Student: The target is a DUF6968 domain-containing protein from Leptospira.

Target sequence: MIEKQFKLGTVIAERELFFQSKNKKQKIIVKIGKPKYLQKPDDCWYCPIQITGIGSQKIRAVYGVDSMQSLQLAIKMIIIDLSHFQKTQPGKLTWLGQERKVISKIFLVSNATL

Starting nanobody, numbered sequentially: QVQLQESGGGLVQAGGSLRLSCAVSGITVGDAWGYWYRQAPGKQRELVAIIKLDGVLKYADSAKGRFTISRDNTKNTVYLQMDNLKPEDTAVYYCNALYFDTHYWGQGTQVTVSS

Modelled complex:
Amino acid sequence: MIEKQFKLGTVIAERELFFQSKNKKQKIIVKIGKPKYLQKPDDCWYCPIQITGIGSQKIRAVYGVDSMQSLQLAIKMIIIDLSHFQKTQPGKLTWLGQERKVISKIFLVSNATL
Amino acid sequence: QVQLQESGGGLVQAGGSLRLSCAVSGITVGDAWGYWYRQAPGKQRELVAIIKLDGVLKYADSAKGRFTISRDNTKNTVYLQMDNLKPEDTAVYYCNALYFDTHYWGQGTQVTVSS
Repeated sequence: MIEKQFKLGTVIAERELFFQSKNKKQKIIVKIGKPKYLQKPDDCWYCPIQITGIGSQKIRAVYGVDSMQSLQLAIKMIIIDLSHFQKTQPGKLTWLGQERKVISKIFLVSNATL
Repeated sequence: QVQLQESGGGLVQAGGSLRLSCAVSGITVGDAWGYWYRQAPGKQRELVAIIKLDGVLKYADSAKGRFTISRDNTKNTVYLQMDNLKPEDTAVYYCNALYFDTHYWGQGTQVTVSS
């Protein structure tokens, strides 16, 4: 089966992270594209994302019932992917030079930050 | 590992009813879009029904008023209730779940409607 190809389009948000293992430091770039309307088949929105530096690097589309939900779920998918990578690989994920063990705290606004 | 298993197909007389079930494992159906497709011999696969992530239902014109898609989160199962069946509803029916960025497919169940 041929997988559907998506384009990232206009990048609306981007983050640089690093993953430090015992012998190397990997640059990880997370990109979020502008949500797009998809009339077929189900009248939905999708938010393109790309994570480079780990995994397949392919552009993926995260679906929602509106543009806001597609963006919210795209961020959740990024958290899931990075958390899984962190859990399964020996090393440390860093952002702004600091180790970040709880990935959701650097992607989601919590009550403590408002 | 995500798996979808359809059941409940079979032979039914015109005007009859069938309930298709799609048992899902590996993901929570409440976090996914649910779909039913069908494919008749020699025809392209066509959409029958959608249950969107927020629970909104959509139907193909051929299914409206006769078919009902639903899900049961406690059984992690998607259903297609098919009423007033017609010979032209004869097809293999496929369940599909969209979870985040990925469509997962079942293997299909045969529905045959005799006149």

All structures and binding effects discussed here are predicted rather than measured.

The first trial combines K52G and F100L. Binder K52 hydrogen-bonds to the backbone of target D42 and D43, while binder F100 nestles against target V62, L73, K76, M77 and I80 and pairs backbones with Y63. Do these mutations reduce affinity?

Tutor: Yes, predicted affinity falls sharply, and no reliable bound arrangement emerges. Lost hydrogen bonds or a less filled hydrophobic patch could each be responsible.

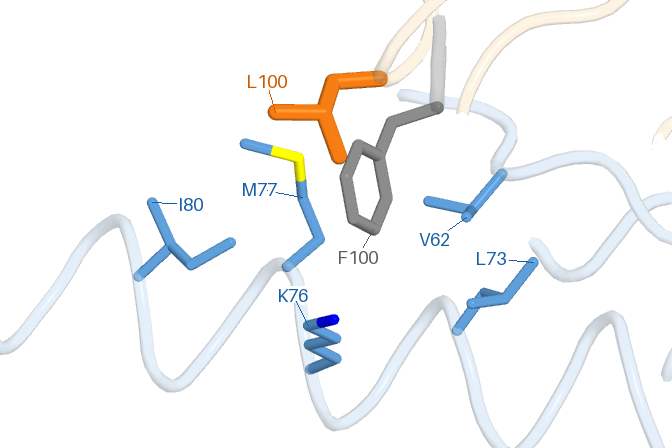
F100L overlaid on the earlier pose, with the old side chain gray, the new one orange, and target V62, L73, K76, M77 and I80 blue. In every panel, a dashed line is a polar contact in that particular model; the discussion ignores those that don't recur across predictions.

Student: In CDR1, W33 touches target D42, C44, G64 and V65. How does W33F compare with the parent sequence?

Tutor: It is predicted to outperform it, so W33F is kept. F33 touches target C44, Y63, G64 and V65, and the smaller ring may fit this surface more comfortably.

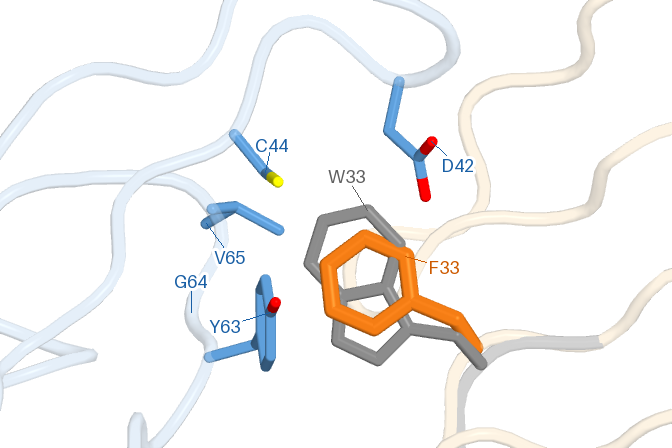
W33F beside target D42, C44, Y63, G64 and V65.

Student: In CDR3, D101 forms a salt bridge with target R60 and touches M77. Would D101G raise or lower binding?

Tutor: It is expected to lower it greatly, leaving no dependable placement. Glycine removes the charge pairing and may also loosen the loop.

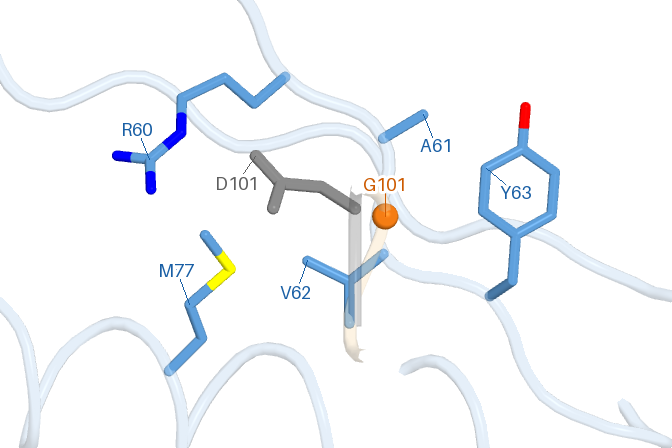
D101G overlaid on the earlier pose, near target R60 and M77.

Student: In CDR2, K58 touches target D42 and forms a salt bridge with D43. How does the binder fare after K58N?

Tutor: Predicted binding is comparable, so the parent sequence stays. N58 hydrogen-bonds to the backbone of target P41. Binder K52 loses its bond to target D42 but takes over the D43 salt bridge, which may compensate.

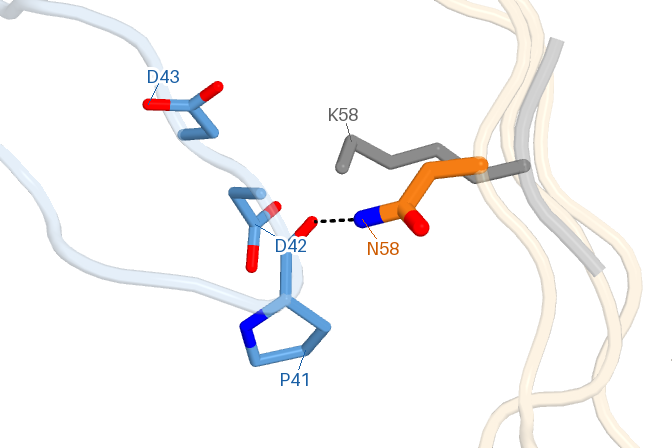
K58N beside target P41, D42 and D43.

Student: Binder F33 lies against target C44 and Y63 through V65, and binder D101 pairs with target R60. Does F33Y with D101S reduce affinity?

Tutor: Yes, computed affinity drops steeply, with no convincing complex. Losing the aspartate could suffice, as D101G suggests, so the tyrosine's own effect is unknown.

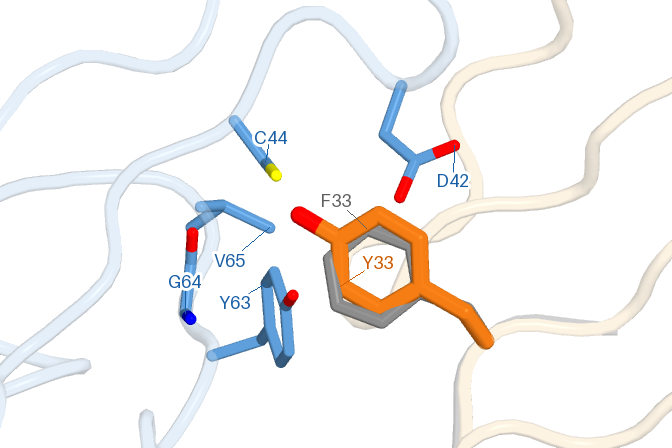
F33Y beside target C44, Y63, G64 and V65.

Student: Binder K58 contacts target D42 and D43, while H103 in CDR3 has no consistent partner. How do you rate K58Y with H103R?

Tutor: The pair is predicted to beat the parent sequence, and both carry forward. Y58 rests on target P41, and R103 forms a salt bridge with target D42. Binder K52 again trades its D42 bond for a D43 salt bridge. Arginine plausibly suits this acidic patch, but neither mutation is tested alone.

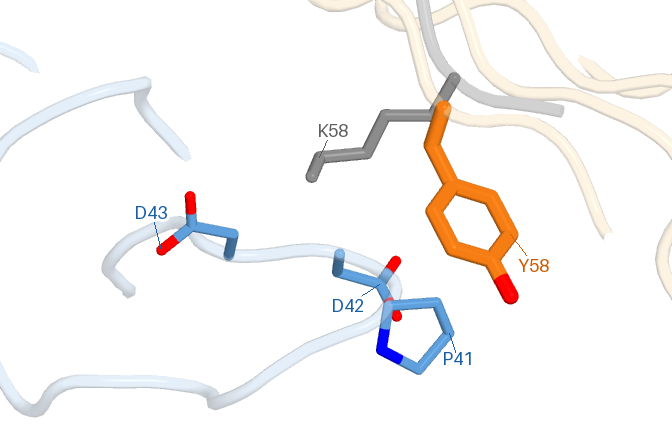
K58Y beside target P41, D42 and D43.

Student: L53 in CDR2 leans on target V65. Would L53F strengthen or weaken binding?

Tutor: Weaken it considerably, the prediction says. F53 reaches target V65, Q69 and L73, while binder F33 loses target Y63. The bulkier ring may gain its contacts by disturbing the neighboring fit.

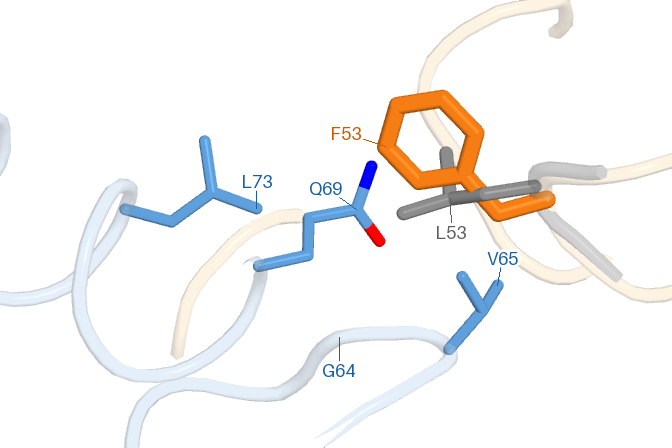
L53F beside target V65, Q69 and L73.

Student: With binder L53 on target V65 and binder D101 paired with target R60, what follows from L53W plus D101R?

Tutor: Modelled binding is far worse, and the binder has no trustworthy position. Arginine probably repels target R60, and tryptophan may crowd the interface, though their effects cannot be separated.

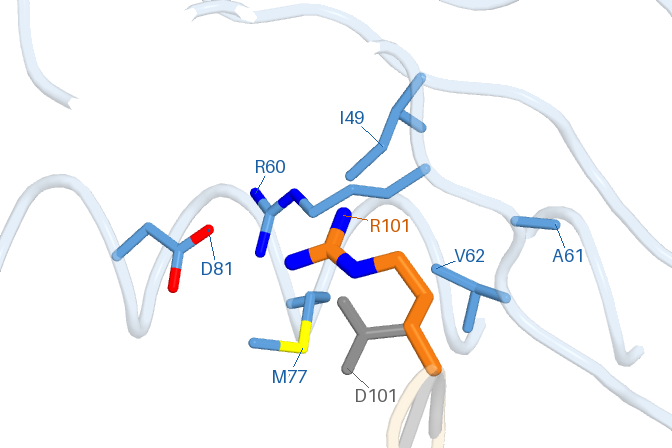
D101R overlaid on the earlier pose, near target R60, M77 and D81.

Student: D54 in CDR2 also touches target V65. Does D54E reduce affinity?

Tutor: No, predicted affinity increases, and D54E joins the parent sequence. E54 hydrogen-bonds to target Q69, probably because its extra methylene supplies the reach. Binder K52 regains the backbone of target D42, binder L53 meets target Q69, and framework W105 meets target M1. Binder F33 and I50 lose target Y63 and P41, respectively.

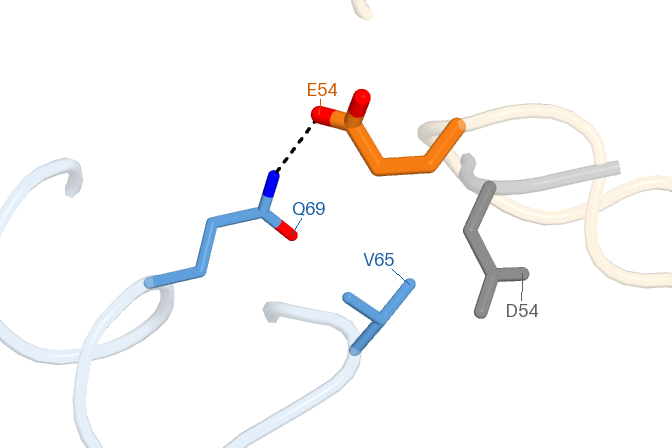
D54E beside target V65 and Q69.

Student: Binder L53 now rests against target Q69. How does L53G measure up?

Tutor: It is expected to fall far short of the parent sequence. G53 makes no lasting contact, binder E54 loses its bond to target Q69, and binder K52 loses its salt bridge to target D43. The leucine may brace CDR2 for those interactions.

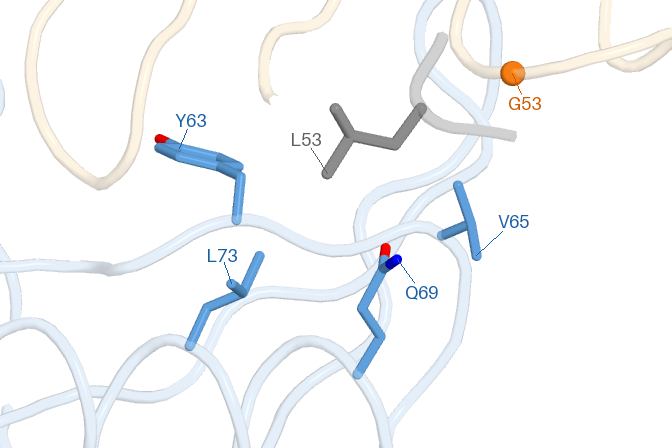
L53G near target V65, Q69 and L73.

Student: Binder Y58 sits on target P41. Would Y58I raise or lower binding?

Tutor: Neither; predicted binding is about unchanged, and Y58 stays. I58 touches target D42 instead, and binder W105 loses target M1. Position 58 seems tolerant, perhaps because different side chains find alternative partners along this loop.

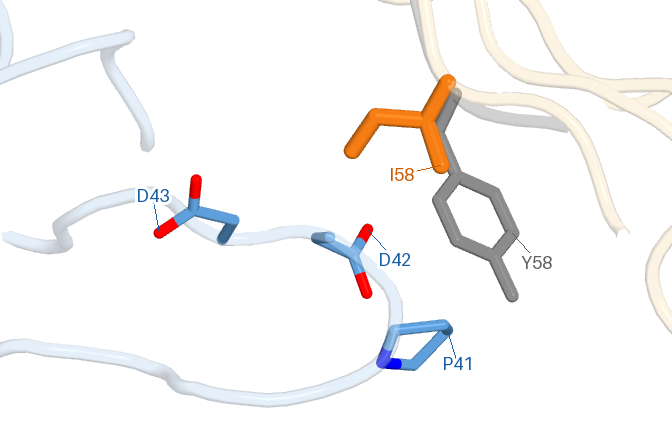
Y58I beside target P41, D42 and D43.

Student: How does the binder compare after L53A, which shortens the leucine lying against target Q69?

Tutor: It is predicted to bind much worse. A53 only grazes target V65 and Q69. Since alanine is less flexible than glycine, missing side-chain bulk is a likely problem in both variants.

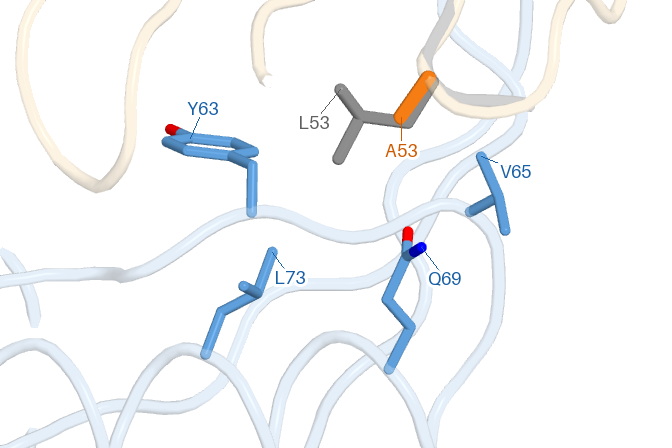
L53A near target V65, Q69 and L73.

Student: Binder F33 now covers target C44 and G64. Does F33H reduce affinity?

Tutor: Yes, computed affinity decreases greatly. H33 keeps only target G64, and binder Y58 loses target P41. Histidine is probably too small or too polar for this surface.

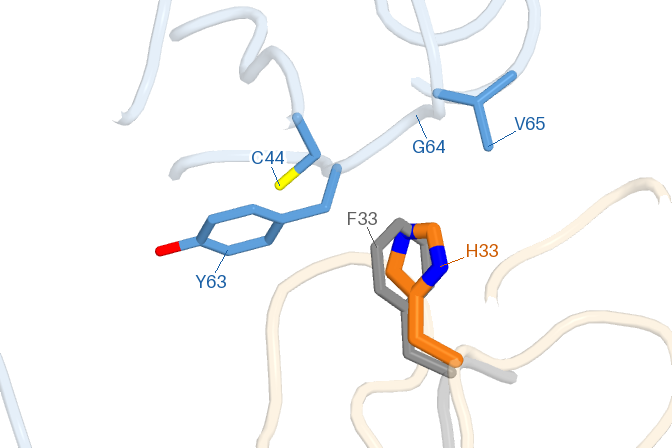
F33H beside target C44, Y63, G64 and V65.

Student: Binder L53 and D101 contact target Q69 and R60, respectively. How do you assess L53G with D101A?

Tutor: It is predicted to underperform the parent sequence badly, with no well-defined complex. Glycine at either position is already costly, so lost packing and lost charge may both contribute.

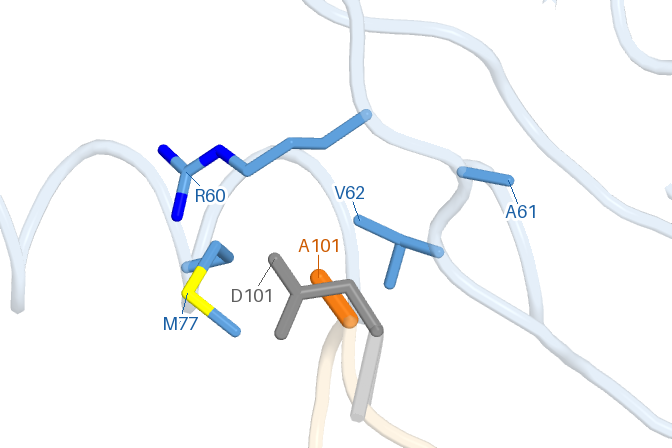
D101A near target R60, A61, V62 and M77.

Student: Binder E54 hydrogen-bonds to target Q69. Which way would E54N move binding?

Tutor: Down, according to the prediction. N54 touches target V65, as aspartate does, and binder L53 loses target Q69, although binder F33 and I50 recover target Y63 and P41. Both shorter side chains seem unable to reach Q69.

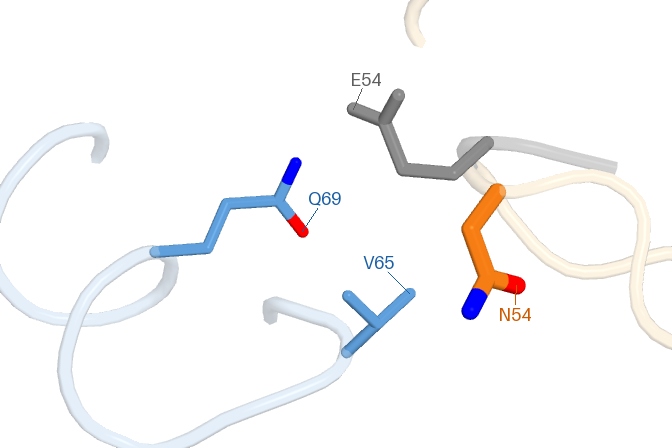
E54N beside target V65 and Q69.

Student: Binder K52 bonds to the backbone of target D42 and D43 and pairs with the charge of D43. Where does K52D leave the binder?

Tutor: Far below the parent sequence in predicted binding, without a credible bound position. Aspartate cannot donate those hydrogen bonds and is probably repelled by the acidic pair.

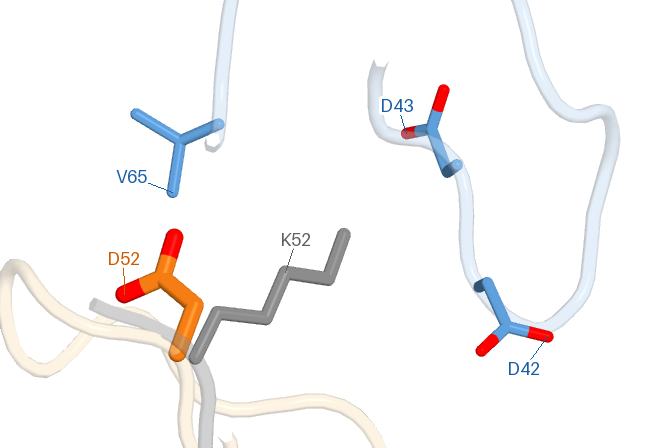
K52D overlaid on the earlier pose, near target D42, D43 and V65.

Student: Binder F33 touches target C44 and G64, and its CDR1 neighbor Y35 presses against and hydrogen-bonds to target D42. Does F33W with Y35I reduce affinity?

Tutor: Yes, modelled affinity falls a long way. W33 touches target C44, Y63 and G64, but I35 finds no stable partner. Binder K52 and D101 gain contacts with target V65 and M77, yet binder K52 and R103 lose their salt bridges and W105 leaves target M1. Removing the tyrosine may unsettle the grip on the acidic patch, but tryptophan also reverses an earlier gain, so either could contribute.

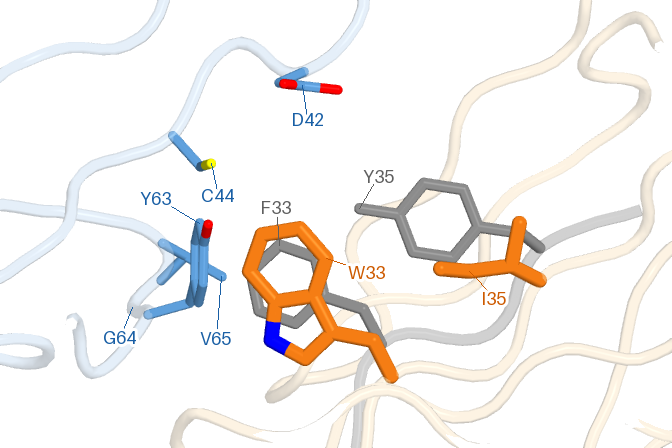
F33W and Y35I near target D42, C44, Y63 and G64.

Student: Which design is best overall?

Tutor: The one carrying W33F, D54E, K58Y and H103R. It is predicted to bind far better than the starting nanobody, with a confidently modelled interface.

Final sequence: QVQLQESGGGLVQAGGSLRLSCAVSGITVGDAFGYWYRQAPGKQRELVAIIKLEGVLYYADSAKGRFTISRDNTKNTVYLQMDNLKPEDTAVYYCNALYFDTRYWGQGTQVTVSS

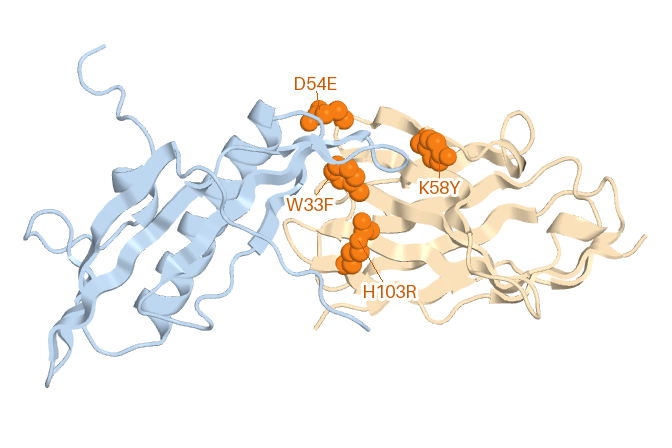
The final complex, with the target pale blue, the binder pale orange and the mutated side chains as orange spheres.

Student: What does this target want from a binder?

Tutor: The predictions favor positive charges and hydrogen-bond donors around target D42 and D43, supplied by binder K52, R103 and Y35, and an acidic binder D101 opposite target R60. Binder F100 covers the largely hydrophobic patch around target V62, L73, M77 and I80, with binder L98 on target Y63, though neither is tested alone.

Elsewhere on the binder, they favor a close match in size: phenylalanine at 33, leucine at 53, and a glutamate at 54 long enough to reach target Q69. Position 58 is forgiving. They argue against an acid at 52, histidine at 33, tiny or aromatic residues at 53, shorter side chains at 54, and giving up the negative charge at 101.